Nanobody variants against an anti-sigma factor antagonist

The target, an anti-sigma factor antagonist from the Terrabacteria group: MAEATATFDVRRKGTAGVVDIQGDVTAGSEEVLMNAYESTGDITAVILNFTGLSYMNSGGIGLLVTLLVRARRRSQRLLAYGLSEHYRQIFELTRLDEAIGIHDTEQDALAATGAA

The starting binder, a nanobody (VHH): EVQLVESGGGVVQPGGSLRLSCAASGFTGPFDMEAWYRQAAGIERELIASIIFGVYILYVDSVKGRFTISRDNSENTMYLQMNSLRAEDTGLYYCARIDLDDRVDIYWGQGTLVTVSS

Modelled complex:
């Protein structure tokens, strides 16, 4: 029933919004992802938590690029943690890791935003 | 069957310009990533410019401001305009099309040689 559908739960940490990702992220996840992003309100950084990610295809990666463009237009930073080695390698191959701040932990990502 | 054919390489003096082309055939769908790589003698092939999902263009620092990647959708052709060429730009230039699905499939051209020498 929910096995193929990603969920995106938002937590506020000061001026950062943390998006907790569970399940499979595909092009079909656009509405739910963007609604979660829009619910973060007036924040300066968006932190994607991939620790609950099961699977992400190229359509899902395309949504992350769309999110990056939207965040940059609003002067928001986009950061991530919890990526598996496979997805880290895709980010390195595409050099998306130069645009999306990749960190090992939520604490590291929060520190990078200056929210310490 | 996807085939990529580079052209436009040659010998040019420092400060000169070249325009490389990458024509794709045998595949008509969009690619997740389209890119130019280069390989100097004795060095690993390195990414220098890319278009990701048709919207995100990235250049490495060594070519920013001098190289411009573009594509012509009607001819399924990608270009690399190289201006203000330097001796360190000498190398074999490859175009690539990359599908970022589960297995990450990379399609390479045969390469076109660029030599920058006085």
């Amino acid at each position: 029933m929910a096995e193929a559908t990603a969920t995106f739960d938002v937590r506020r940490k000061g001026t950062a919004g943390v998006v907790d990702i569970q399940g499979d992220v595909t092009a079909g996840s656009e509405e739910v992802l963007m609604n979660a992003y829009e619910s973060t309100g007036d924040i300066t950084a968006v932190i994607l938590n991939f620790t609950g990610l099961s699977y992400m295809n190229s359509g899902g990666i395309g949504l992350l690029v769309t999110l990056l463009v939207r965040a940059r237009r609003r002067s928001q930073r986009l950061l991530a943690y919890g990526l598996s080695e496979h997805y880290r390698q895709i980010f390195e191959l595409t050099r998306l890791d130069e645009a999306i701040g990749i960190h090992d932990t939520e604490q590291d990502a929060l520190a990078a935003t200056g929210a310490a | 069957e996807v085939q990529l054919v580079e052209s436009g390489g040659g010998v040019v003096q420092p400060g000169g310009s070249l325009r490389l082309s990458c024509a794709a055939s045998g595949f008509t769908g969009p690619f997740d990533m389209e890119a130019w790589y280069r390989q100097a003698a004795g060095i690993e092939r390195e990414l220098i410019a890319s278009i990701i999902f048709g919207v995100y263009i990235l250049y490495v620092d060594s070519v920013k401001g001098r190289f411009t990647i573009s594509r012509d959708n009607s001819e399924n052709t990608m270009y690399l305009q190289m201006n203000s060429l330097r001796a360190e730009d000498t190398g074999l230039y490859y175009c690539a099309r990359i599908d970022l699905d589960d297995r990450v499939d990379i399609y390479w051209g045969q390469g076109t040689l660029v030599t920058v020498s006085s």

The site is largely helical. The binder's CDR2 lies along the target from Ser58 to Arg72 and also reaches target Thr94, Arg95, Leu96 and Ala99. CDR3 meets target Tyr55, Ser58, Ile90 and Thr94, while CDR1 touches Thr94 and the framework touches Arg95. Residues are numbered sequentially along each chain, with no antibody numbering scheme.

Every structure and every effect on binding here is computed, not measured. Each step makes one mutation in the binder and compares the result with the best design so far.

1. Is glutamine in place of Leu100 a mutation we would regret ordering? Probably; predicted binding gets far worse. Leu100, in CDR3, rests against target Thr94. With glutamine the binder has no reliable modelled placement, so its new contacts are unknown. A reasonable inference is that a polar amide is a poor substitute where a nonpolar side chain covers the target. Leucine stays.

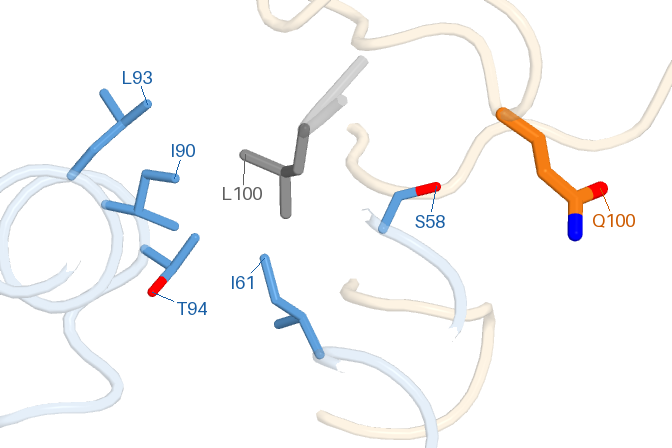
Glutamine (orange) in place of Leu100 (gray), overlaid on the earlier design's pose, with target Ile61, Ile90 and Thr94 in blue. Only one of the repeated predictions is pictured each time, with dashes for its possible hydrogen bonds; the text follows the consensus of the predictions, so the two can differ.

2. Is tryptophan in place of Tyr56 an improvement or a regression? Neither; it is predicted to perform on par. The CDR2 tyrosine lies against target Leu68, Leu96 and Ala99 and hydrogen-bonds to Arg72. Tryptophan keeps Leu68 and Ala99, trades Leu96 for Val69, and leans on Arg72 without the hydrogen bond. The two aromatic side chains seem to cover this mostly nonpolar patch comparably well, and tyrosine is retained.

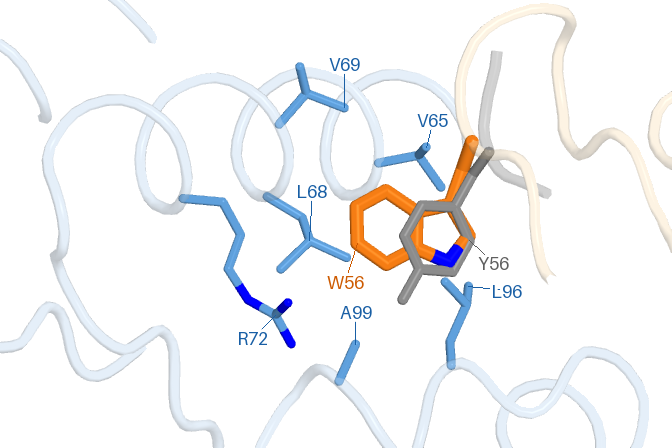
Tryptophan in place of Tyr56, with target Leu68, Val69, Arg72, Leu96 and Ala99.

3. Does leucine in place of Phe53 strengthen the binder's hold on the target? No, modelled binding gets much weaker. Phe53, in CDR2, spans target Ser58, Ile61, Gly62 and Val65, whereas the leucine variant cannot be placed with confidence. Glycine leaves a shallow spot on a helix, and a broad, flat ring probably covers it better than a smaller, branched side chain. Phenylalanine stays.

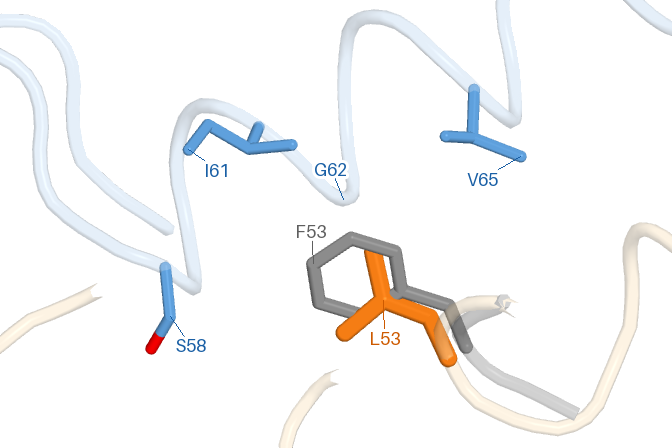
Leucine in place of Phe53, with target Ser58, Ile61, Gly62 and Val65.

4. Does arginine in place of Leu100 hurt binding? Yes, it is predicted to hurt badly. Leucine's contact with target Thr94 again gives way to a complex too uncertain to interpret. Arginine is long and charged, and its result, together with glutamine's, suggests that this CDR3 position disfavors groups that prefer to remain in water. The mutation is dropped.

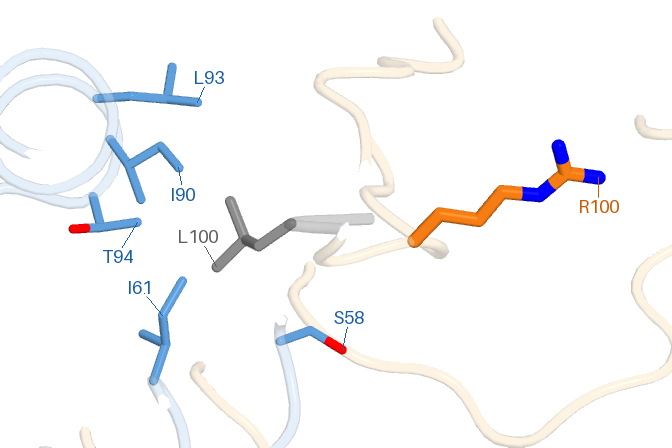
Arginine in place of Leu100, overlaid on the earlier design's pose, with target Ile61, Ile90 and Thr94.

5. True or false: arginine in place of Ser50 would favor binding. False; it is predicted to disfavor it. This CDR2 serine has no consistent partner on the target. Arginine forms a salt bridge with target Glu98 but also presses against Arg95, bringing two positive charges together. Binder Leu100 and Val104 gain contacts with target Ile90 and Leu93, respectively, while binder Leu58 loses Arg95 and binder Asp101 loses one hydrogen bond to target Ser58. The repulsion and lost contacts may outweigh the gains, and serine remains.

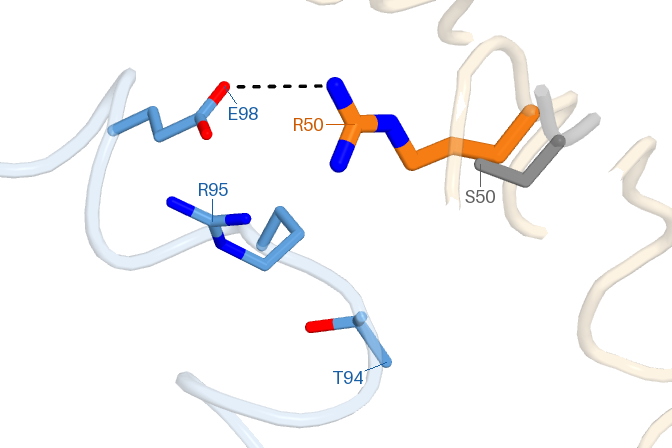
Arginine in place of Ser50, with target Thr94, Arg95 and Glu98.

6. Is tyrosine in place of Leu58 a mutation we would regret ordering? No, it improves predicted binding. Both side chains at this CDR2 position lie against target Arg95, and binder Tyr56 actually loses its hydrogen bond to target Arg72, so the contacts alone do not explain the gain. A longer side chain with a flat, polar end may suit the arginine and its surroundings better. Tyr58 is carried forward.

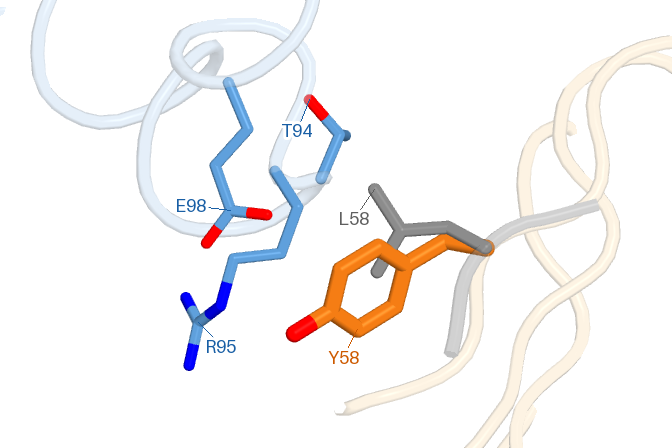
Tyrosine in place of Leu58, with target Thr94, Arg95 and Glu98.

7. Is leucine in place of Ile106 an improvement or a regression over the best design so far? A large predicted regression. Ile106, in CDR3, only grazes target Leu93. Leucine makes fuller contact there, and binder Tyr56 gains target Val65. These additions do not account for the loss. Isoleucine's branch near the backbone might help shape the loop, and it is kept.

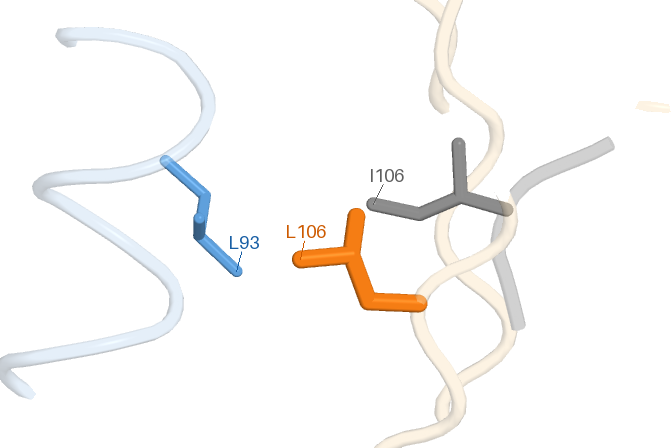
Leucine in place of Ile106, with target Leu93.

8. Does isoleucine in place of Val104 strengthen the binder's hold? No, computed binding stays roughly where it was. The CDR3 valine touches target Ile90, and isoleucine, one carbon larger, reaches Leu93 as well. Either seems adequate beside these nonpolar residues, and the extra contact brings no clear benefit. Valine stays.

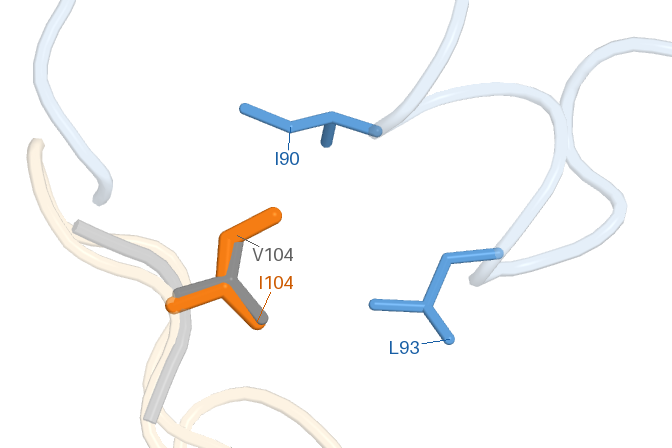
Isoleucine in place of Val104, with target Ile90 and Leu93.

9. Does aspartate in place of Met33 hurt binding? Yes, the prediction is worse. Met33, in CDR1, sits against target Thr94, which the shorter aspartate hardly reaches. Contact with target Leu96 passes from binder Tyr56 to Ile52, and binder Asp101 loses a hydrogen bond to target Ser58. Exchanging flexible, nonpolar packing for a charge is the likely cost, so methionine remains.

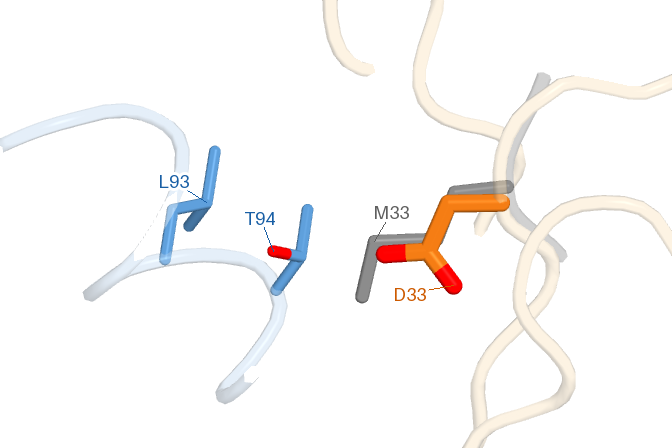
Aspartate in place of Met33, with target Leu93 and Thr94.

10. True or false: relative to the best design so far, leucine in place of Val55 would favor binding. True, according to the prediction. Val55, in CDR2, just brushes target Val65, while leucine settles against both Val65 and Thr66. Its extra reach probably closes a gap to the helix without adding a polar group. Leu55 is carried forward alongside Tyr58.

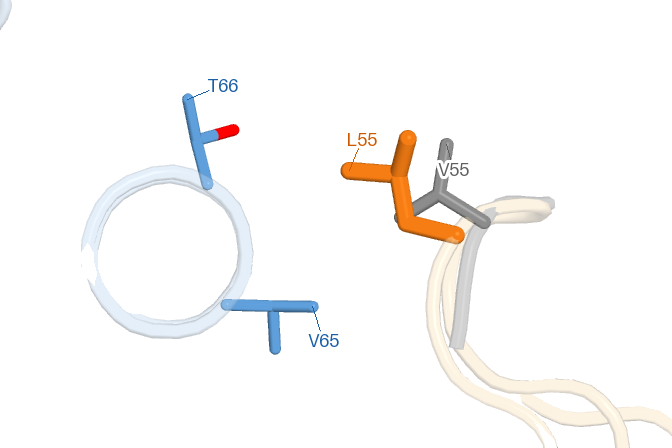
Leucine in place of Val55, with target Val65 and Thr66.

11. Would we regret ordering aspartate in place of Leu100? Probably; binding is expected to get far worse. Aspartate touches target Ile90 instead of Thr94. Binder Met33 gains target Ile61 and Ile90, and binder Tyr37 hydrogen-bonds to the backbone of target Leu93. However, binder Phe53 loses target Val65, and binder Asp101 loses both hydrogen bonds to target Ser58. Neutral polar, positive and negative replacements all fare badly, which points to a need for nonpolar character. Leucine stays.

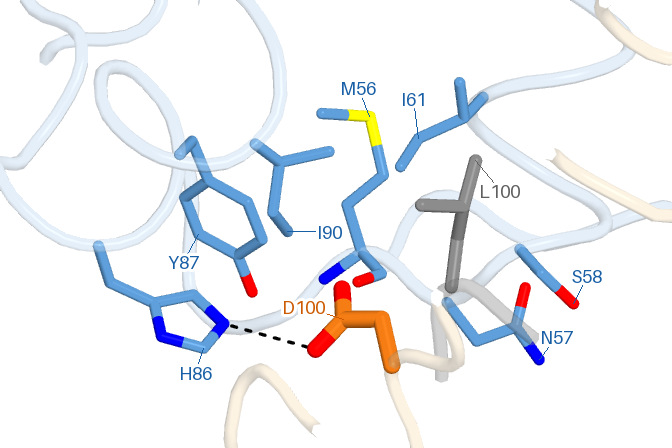
Aspartate in place of Leu100, with target Ser58, Ile61, His86 and Ile90.

12. Is asparagine in place of Asp101 an improvement or a regression? Neither; modelled binding is about the same. This CDR3 aspartate makes two hydrogen bonds to target Ser58, one of them to its backbone, and asparagine makes no lasting contact. Such bonds may be worth little overall when water can satisfy the same groups. Aspartate is retained.

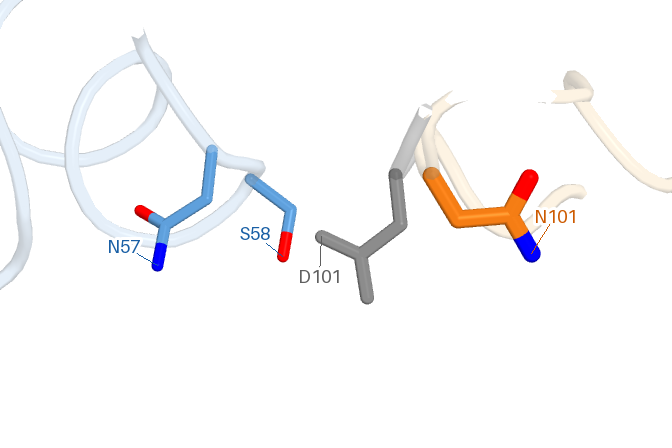
Asparagine in place of Asp101, with target Asn57 and Ser58.

13. Does arginine in place of Ser50 strengthen the hold now that the binder carries Leu55 and Tyr58? No, predicted binding stays roughly level. Serine here skims target Thr94, and arginine hydrogen-bonds to that residue's backbone. Binder Ile52 and Tyr58 gain target Val65 and Glu98, respectively, and binder Tyr56 regains its hydrogen bond to target Arg72. The close approach to target Arg95 seen in step 5 is absent, which may be why the same mutation is now tolerated. Serine is still kept.

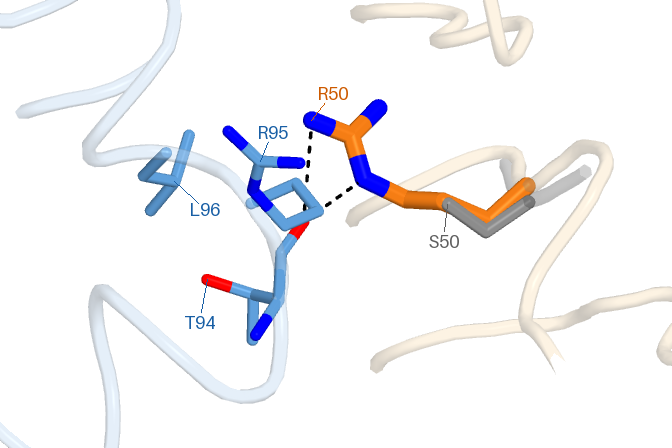
Arginine in place of Ser50, with target Thr94, Arg95 and Leu96.

14. Does arginine in place of Tyr58 hurt binding? No, computed binding is essentially unchanged. Like tyrosine, arginine lies along target Arg95. It adds a salt bridge to target Glu98 but puts like charges close together, and binder Asp101 loses its hydrogen bond to the backbone of target Ser58. These effects may cancel, and arginine shares tyrosine's long reach and flat, polar end. Tyrosine stays.

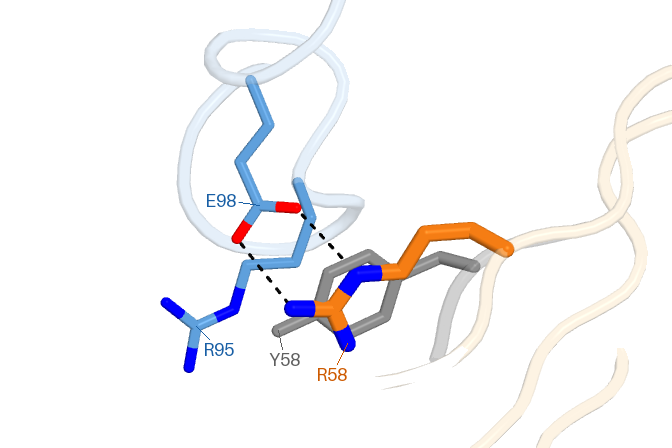
Arginine in place of Tyr58, with target Arg95 and Glu98.

15. True or false: tryptophan in place of Ile98 would favor binding. False; it is predicted to disfavor it strongly. Ile98, in CDR3, makes only glancing contact with target Leu93, whereas tryptophan rests against it. Binder Tyr58, Leu100 and Asp101 gain packing with target Glu98, Ile61 and Ser58, respectively, while binder Asp102 loses packing with target Tyr55. The contacts leave so large a drop unexplained, though the bulky ring may strain the loop. Isoleucine remains.

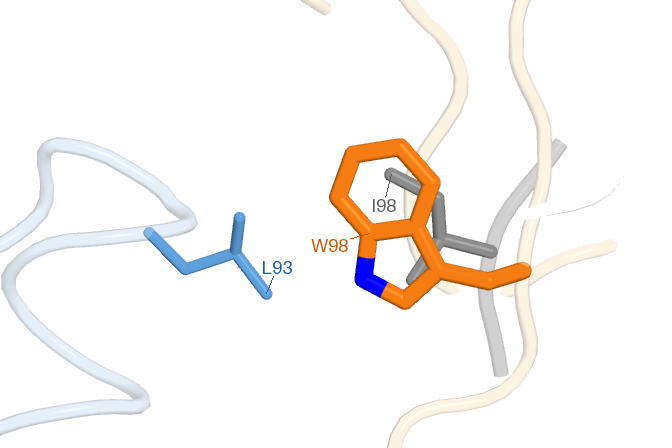
Tryptophan in place of Ile98, with target Leu93.

16. Is leucine in place of Ile52 a mutation we would regret ordering? No, it improves modelled binding. This CDR2 isoleucine contacts target Thr94 and Leu96. Leucine keeps both and adds Val65, while binder Tyr56 gains a hydrogen bond to the backbone of target Arg95. The two side chains are the same size, so the benefit probably comes from shape, with the branch moved outward to bridge two parts of the site. Leu52 is kept.

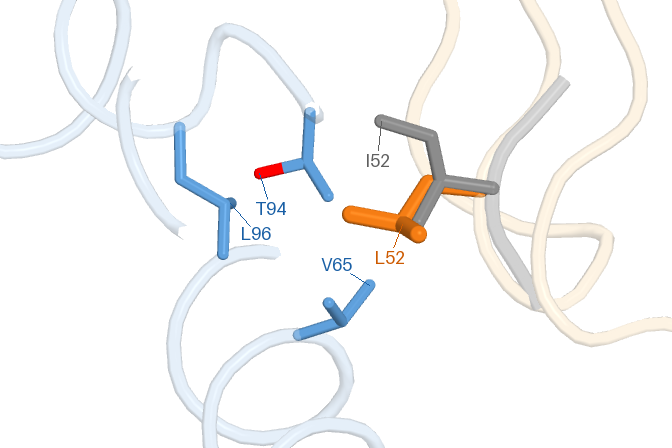
Leucine in place of Ile52, with target Val65, Thr94 and Leu96.

The best design overall carries Leu52, Leu55 and Tyr58, and it is predicted to bind far better than the start, with a confidently modelled interface. Its sequence is: EVQLVESGGGVVQPGGSLRLSCAASGFTGPFDMEAWYRQAAGIERELIASILFGLYIYYVDSVKGRFTISRDNSENTMYLQMNSLRAEDTGLYYCARIDLDDRVDIYWGQGTLVTVSS

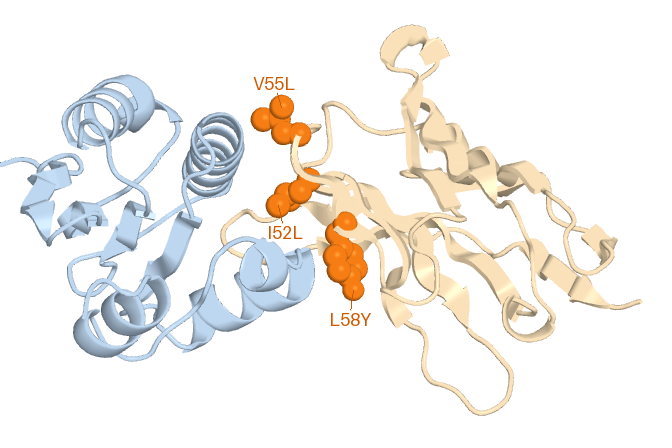
The whole final complex, with the target in pale blue, the binder in pale orange, and the side chains that differ from the start as orange spheres.

What does this target want from a binder? The predictions favor well-fitted nonpolar and aromatic side chains, mainly from CDR2. They favor a flat ring at binder position 53 over target Gly62 and its neighbors, and leucines at 52 and 55 that reach target Val65. At binder position 56, either tyrosine or tryptophan serves against target Leu68 and Ala99. At binder position 58, tyrosine outranks leucine and arginine matches tyrosine; in the final model, the tyrosine hydrogen-bonds to target Arg95 and lies against both it and Glu98.

Around target Thr94, the predictions favor keeping the binder's nonpolar Leu100 and Met33, avoiding polar or charged residues at 100 and aspartate at 33. They also favor leaving binder Ile98 and Ile106 alone, since the replacements tried fare far worse despite closer contact with target Leu93. There is more latitude for asparagine at binder position 101 and isoleucine at 104, while arginine at 50 is neutral at best. Added contacts are an unreliable guide on their own: the predicted gains come from modest changes of reach and shape beside target Val65 and Arg95.